Changing a minibinder against a bacterial SnoaL-like protein

The target was a bacterial SnoaL-like domain-containing protein: MHSNAQTLQRFYTAFAQLDHATMAACYAPDATFDDEAFSLKGRDQIGGMWRMLCTSTQKPGAAEHWKLDFSGIEADDRQGKAHWEAHYLFSATGRKVHNIIDGTFTFTPDGLIATHRDRFNFWRWAQQALGAPGLLLGWSPSLKRKVRSTAAGNLKKFLAQG

The starting minibinder was: MSEESRRLLLEVIELFEEMIEAREDGDVERFRELYRRFDEKAEELKAVARSDGDVIPLVEILEYALVVVIIEYEFELLQR

Computed backbone of the complex, before any changes:
Amino acid sequence: MHSNAQTLQRFYTAFAQLDHATMAACYAPDATFDDEAFSLKGRDQIGGMWRMLCTSTQKPGAAEHWKLDFSGIEADDRQGKAHWEAHYLFSATGRKVHNIIDGTFTFTPDGLIATHRDRFNFWRWAQQALGAPGLLLGWSPSLKRKVRSTAAGNLKKFLAQG
Amino acid sequence: MSEESRRLLLEVIELFEEMIEAREDGDVERFRELYRRFDEKAEELKAVARSDGDVIPLVEILEYALVVVIIEYEFELLQR
């Protein structure tokens, strides 16, 4: 197994255990992350995002719903990919989410994640998290933009507090 | 609009306002119950309002506004 594939294995094993510090250590200092909710630059922002999600998930009522499965890890000297799936509780609605995500990566010569992109079906996620309104509105670019701006604002606030 | 549509629309608006209050109070269980009731009532209103063409866009605006509130509340809950 290529050393970059071993890094991805360590990343997802840590994520399954909600070990955000080990996840953050996998990134280069100037790494970038992009998915349907976030566009982030720098290990500090990316690590902060994972810390926010992991610490919230560790709370009573949320922790018992958490499960992460991963597969299909492949990598070479420059790029990699992984398939992963998360089960968790969407707290505002009390609905259970099973999100299905494909990750793509590039690496520094030193074996750290340089770029990380996750993609999932936003419509499917919205239907699970929100129910019928999510089914109807999950196609909306304006809803996706609002999710992204809200996520960015909340993460910025979270990072400013520590 | 018909009297029935007007009555149902007012009920939907009241549920929306109660959800804002539940969020402000930090009462996630009440917020979840109110959301379930809102969803049921909004579907009832849309069924009644199919002959009242002006009402459907109003319900859709309220549904969009509610989804925004739900997303904001979720991120608040992540921080708590």

Every structure and outcome here was a computer prediction, and none came from a laboratory measurement.

Round 1. Relative to the starting design, V28G+R32D+Y64F+L78R made a far poorer predicted binder. The binder's Arg32 had hydrogen-bonded to the backbone of target Ser91, Tyr64 to Ser142, and Leu78 had rested against Met52, Leu53 and Ser56; Val28 only grazed the target. The variant could not be placed reliably. Losing the tyrosine hydroxyl or pushing charge into a greasy patch might have hurt, but no change could be singled out.

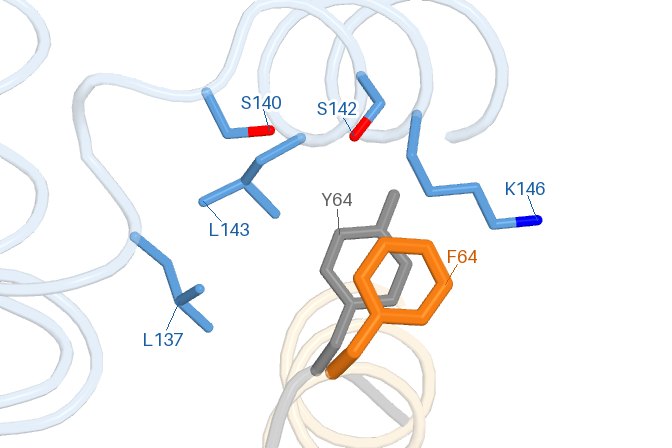
Y64F laid onto the earlier pose near target Leu137, Ser142 and Leu143, with the old side chain gray, the new one orange and target residues blue. Each close-up shows one of several predicted models, with close polar atoms joined by dashes; the description keeps to bonds found in a majority of the models.

Round 2. The predicted affinity of E74N+E76D sank far below the incumbent's, with no dependable pose. Binder Glu74 had lain against the target's Phe90 and hydrogen-bonded to the backbone of Ser91 and Ala92, whereas Glu76 only brushed Asn154. A carboxylate suits the backbone NH groups of a loop, so the shorter, neutral Asn74 was the likelier cause.

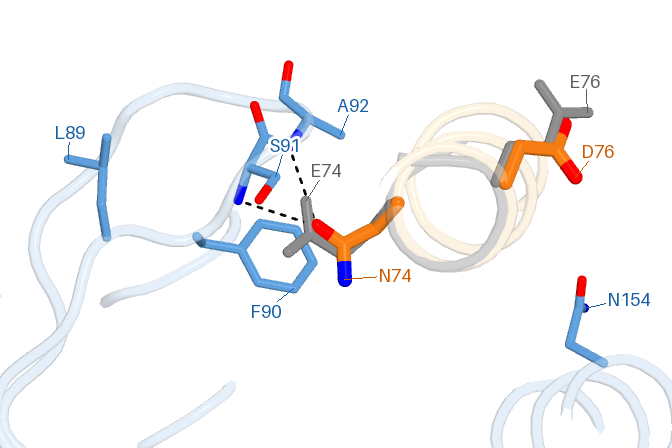
E74N+E76D with target Phe90, Ser91, Ala92 and Asn154.

Round 3. What E74K+E76H did, basically, was cut predicted binding sharply. Again no trustworthy complex emerged. Lysine has length but cannot accept hydrogen bonds, which fitted the idea that the target's loop needed both the reach and the chemistry of Glu74.

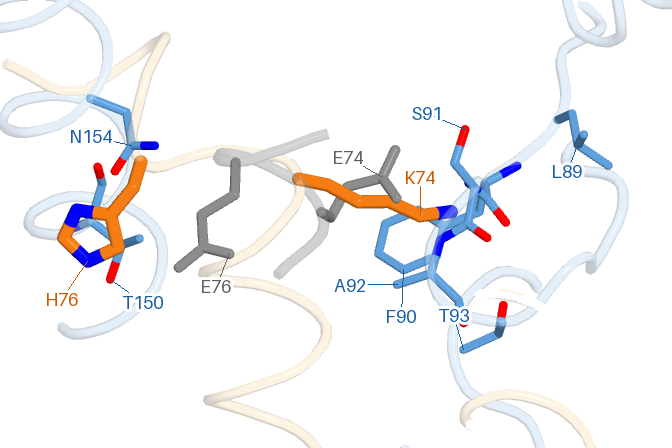
E74K+E76H laid onto the earlier pose near target Phe90, Ser91, Ala92 and Asn154.

Round 4. Against the incumbent, E72D+L78A gave a poorer predicted binder. In the binder's third helix, Asp72 gave up the salt bridge to target Lys146, instead touching Thr150 and hydrogen-bonding to Asn154. Ala78 hardly reached the patch around Met52 that leucine had covered. Either loss could have outweighed the new contacts.

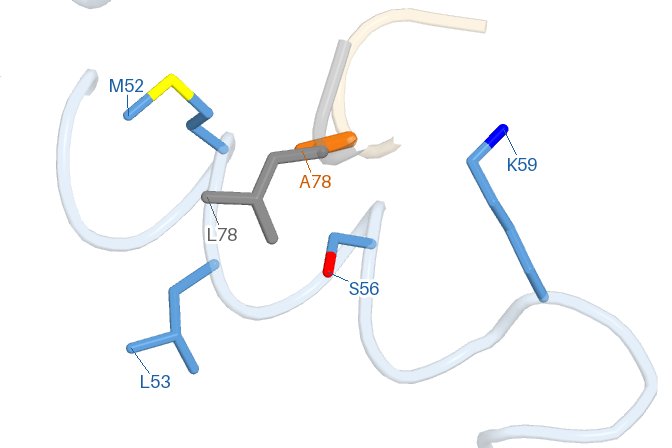
L78A beside target Met52, Leu53, Ser56 and Lys59.

Round 5. The predicted affinity of D39V+I70V rose above the incumbent's, and both changes were carried forward. In the binder's second helix, Asp39 had only skirted target Ala132 and Pro133, while Val39 settled against the proline. Val70 kept Phe90 and Leu130 but let go of Thr93. Replacing a charge beside a nonpolar ring plausibly helped, even as binder Tyr64 lost some contact.

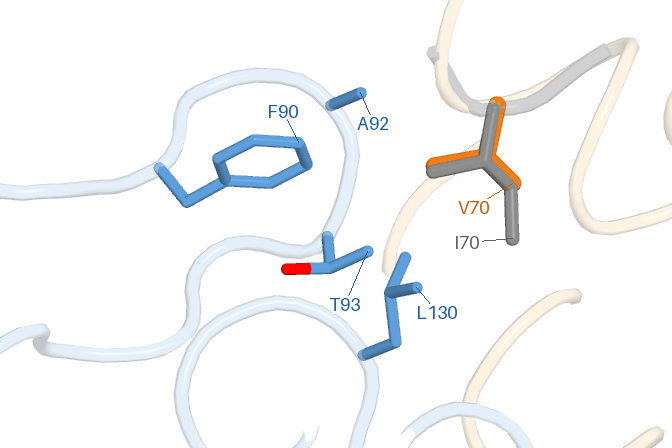
I70V among target Phe90, Ala92, Thr93 and Leu130.

Round 6. V68I+R80K left predicted binding about where it was, so the incumbent stayed. Binder Ile68 leaned on target Lys146 just as valine had. The terminal Lys80 lost arginine's backbone hydrogen bond to Lys59, which suggested that this bond was worth little.

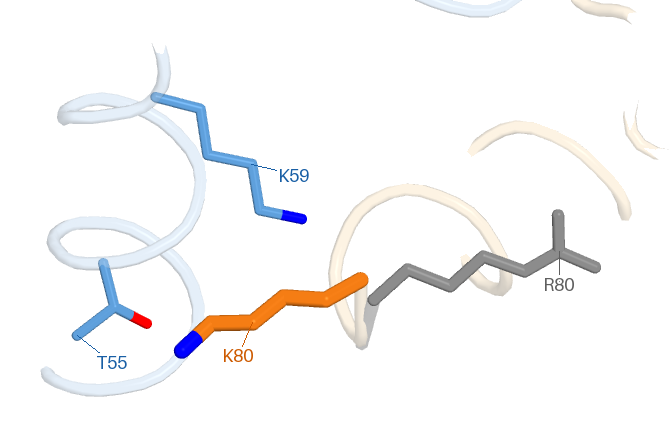
R80K near target Thr55 and Lys59.

Round 7. V68S+Q79A made a better predicted binder than the incumbent, and took its place. Binder Ser68 drew back from target Lys146. Ala79 still touched Asn154 but lost glutamine's hydrogen bond there and its contact with Phe158. Elsewhere, binder Phe75 gained Val147 and Leu78 lost Met52. The contacts did not readily explain the gain, though alanine's preference for helices may have contributed.

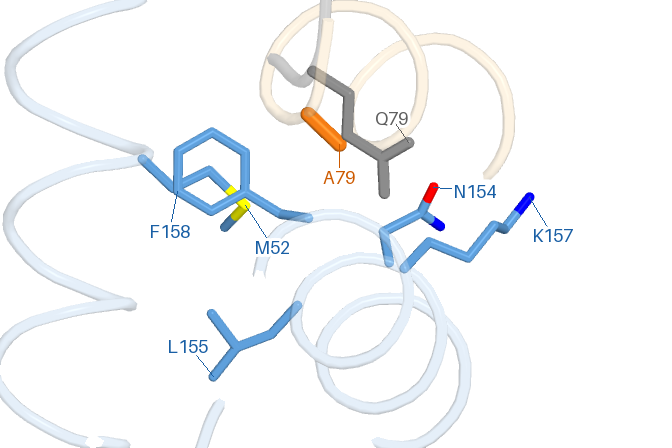
Q79A near target Met52, Asn154 and Phe158.

Round 8. For S68Q+E74V, predicted affinity fell far below the incumbent's, and the pose became uncertain. Binder position 68 had already accepted quite different side chains, so suspicion fell on Val74, which had no way to reproduce glutamate's hydrogen bonds to target Ser91 and Ala92.

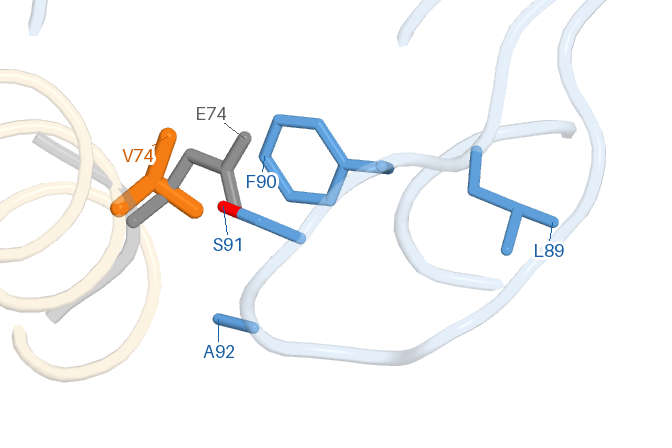
E74V beside target Leu89, Phe90, Ser91 and Ala92.

Round 9. The effect of R32L+E74Y+F75Y+R80M was a steep drop in predicted binding, with no reliable placement. The binder lost both Arg32 and Glu74, the side chains that had hydrogen-bonded to the target's Ser91 loop. Tyr75 also added a hydroxyl where phenylalanine had nestled against Val147, Thr150 and Ala151. The loop losses looked most serious, but nothing separated the four changes.

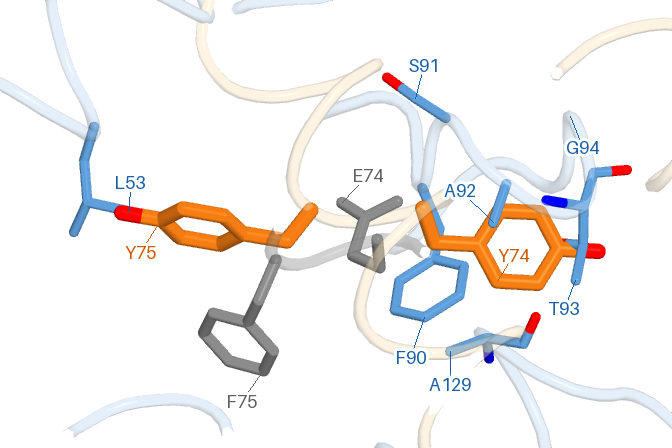
E74Y+F75Y laid onto the earlier pose near target Leu53, Phe90, Ser91 and Ala92.

Round 10. Compared with the incumbent, F31W+L78G made a poorer predicted binder. Binder Trp31 hydrogen-bonded to the backbone of target Ala92, which phenylalanine had simply touched. Gly78 abandoned Leu53, and nearby Phe75 and Ala79 each lost contact as well. As with alanine in round 4, position 78 probably lacked bulk, and glycine may also have loosened the helix end.

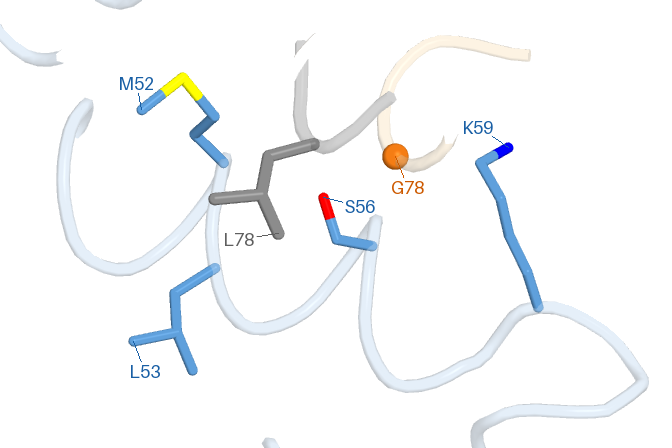
L78G near target Met52, Leu53, Ser56 and Lys59.

Round 11. The predicted affinity of E63I+Y64W+L78I+R80Q climbed above the incumbent's, and all four changes were kept. Binder Glu63 had only grazed target Leu136 and Leu137; Ile63 lay against Pro133 and Leu136. Trp64 spread over Leu137, Ser142 and Leu143, where tyrosine had by then engaged only Ser142. Ile78 traded Leu53 for Met52 and Ser56, and Gln80 retained the backbone bond to Lys59. Fuller coverage of the hydrophobic surface was a reasonable explanation, though the credit belonged to the set.

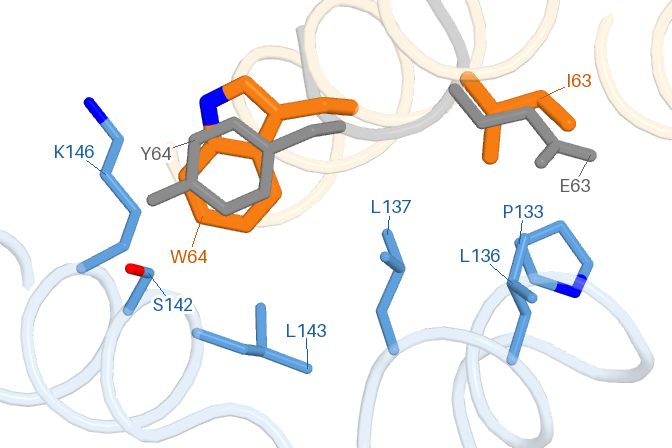
E63I+Y64W against target Pro133, Leu136, Leu137, Ser142 and Leu143.

Round 12. What L77A+I78V did was reduce predicted binding. Binder Ala77 kept its backbone hydrogen bond to target Lys59 but no longer touched Ser91. Val78 still met Met52 and Ser56, with one carbon fewer. Trimming the two neighbors probably buried less surface, and an extra hydrogen bond from binder Arg32 to Ser91 did not compensate.

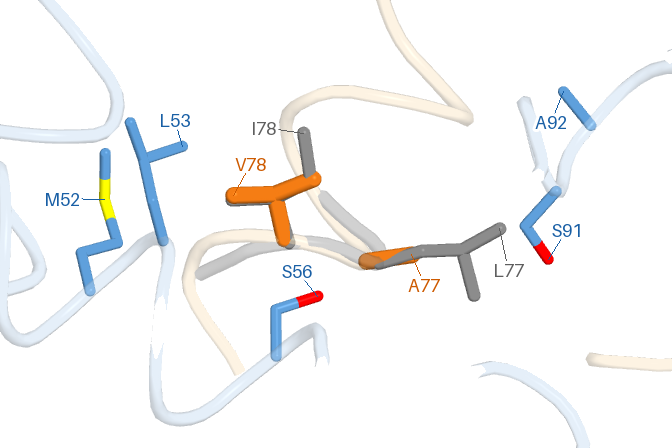
L77A+I78V near target Met52, Ser56, Ser91 and Ala92.

Round 13. Next to the incumbent, R32E+Y35N+E72D+I78V was a much poorer predicted binder, without a credible pose. Binder Tyr35 had covered target Thr93 and Leu130 and hydrogen-bonded to the Leu130 backbone, a span asparagine was unlikely to manage. The variant also reversed the charge at 32, shortened the partner of target Lys146 and trimmed 78, so several losses may have added up.

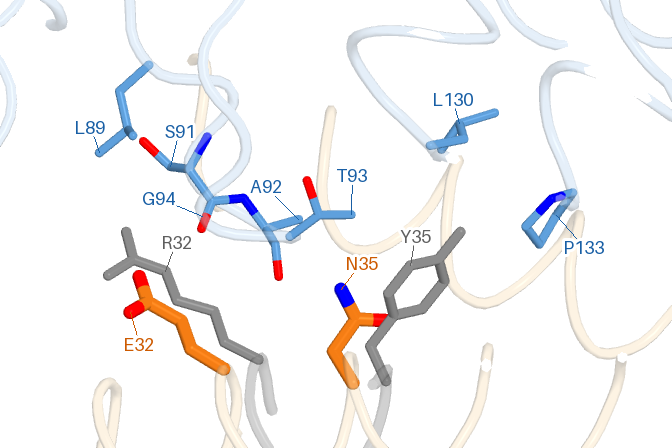
R32E+Y35N laid onto the earlier pose near target Ser91, Thr93, Gly94 and Leu130.

Round 14. With Y35I+F75H+L77Y+A79N, predicted affinity dropped far below the incumbent's, and the binder's position was again unresolved. Ile35 lacked tyrosine's ring and hydroxyl, and His75 offered a more polar ring to the target's Val147 and Ala151. Either could have been costly, although the larger side chains at 77 and 79 could not be excluded.

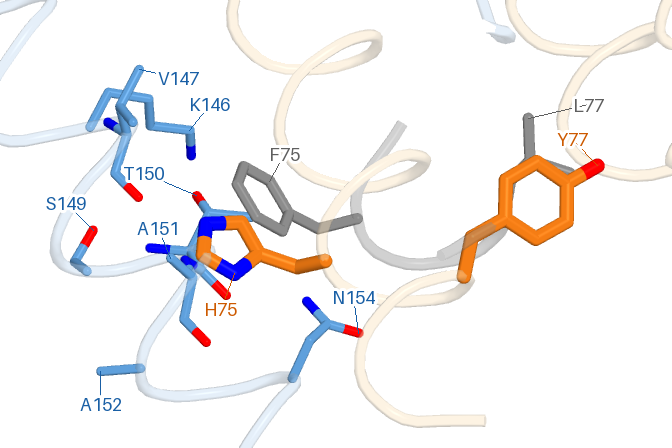
F75H+L77Y laid onto the earlier pose near target Val147, Thr150, Ala151 and Asn154.

Round 15. R32E+V67I+Y73L+E76D greatly weakened predicted binding. Binder Glu32 still touched target Thr93 and Gly94 but lost the hydrogen bond to Ser91. Ile67 added Pro133 while neighboring Val70 lost Leu130; Leu73 kept Ala92, and Asp76 stayed marginal. These modest shifts did not fully account for so large a fall, but losing Arg32 was a feature shared with rounds 1, 9 and 13.

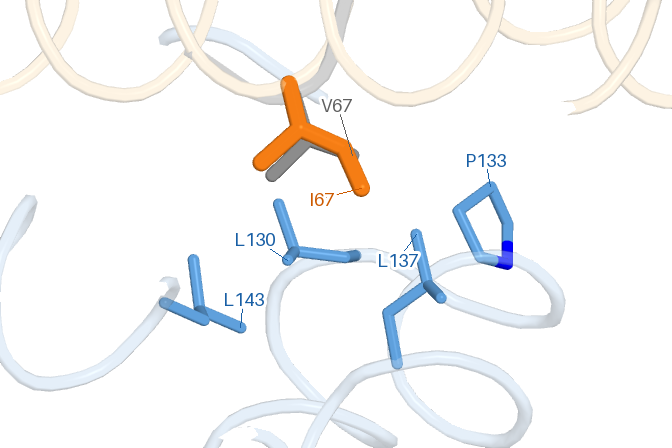
V67I among target Leu130, Pro133, Leu137 and Leu143.

The best design overall came from round 11 and carried D39V+E63I+Y64W+V68S+I70V+L78I+Q79A+R80Q. Its interface was modelled with confidence, and it was predicted to bind far better than the start: MSEESRRLLLEVIELFEEMIEAREDGDVERFRELYRRFVEKAEELKAVARSDGDVIPLVEILIWALVSVVIEYEFELIAQ

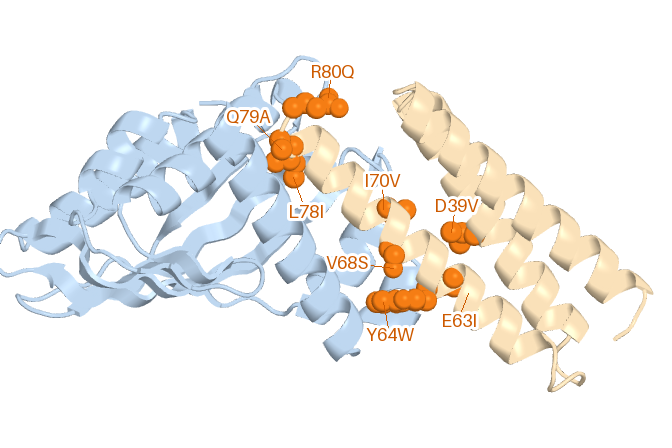
The whole final complex, with the target pale blue, the binder pale orange and side chains that differ from the start as orange spheres.

The predictions favored, first, a binder that kept hydrogen bonds to the backbone of the target's Ser91 and Ala92, through Glu74 and Arg32. Every variant replacing either fared far worse, although neither was ever changed alone. The same held for binder Tyr35, on target Thr93 and Leu130, and Phe75, on the helix bearing Val147 and Ala151.

They also favored nonpolar cover for the target's Phe90 and its stretch from Leu130 to Leu143, supplied by binder Val39, Ile63, Trp64, Val67 and Val70. Binder Ile71 and Glu72 met target Lys146 through packing and a salt bridge. Position 78 did best with leucine or isoleucine facing the Met52 patch, while 68, 79 and 80 seemed more forgiving. The changes to avoid, on this evidence, were those that shrank or charged 78, shortened Glu72, made the rings at 35 and 75 smaller or more polar, or gave up the grip on the Ser91 loop.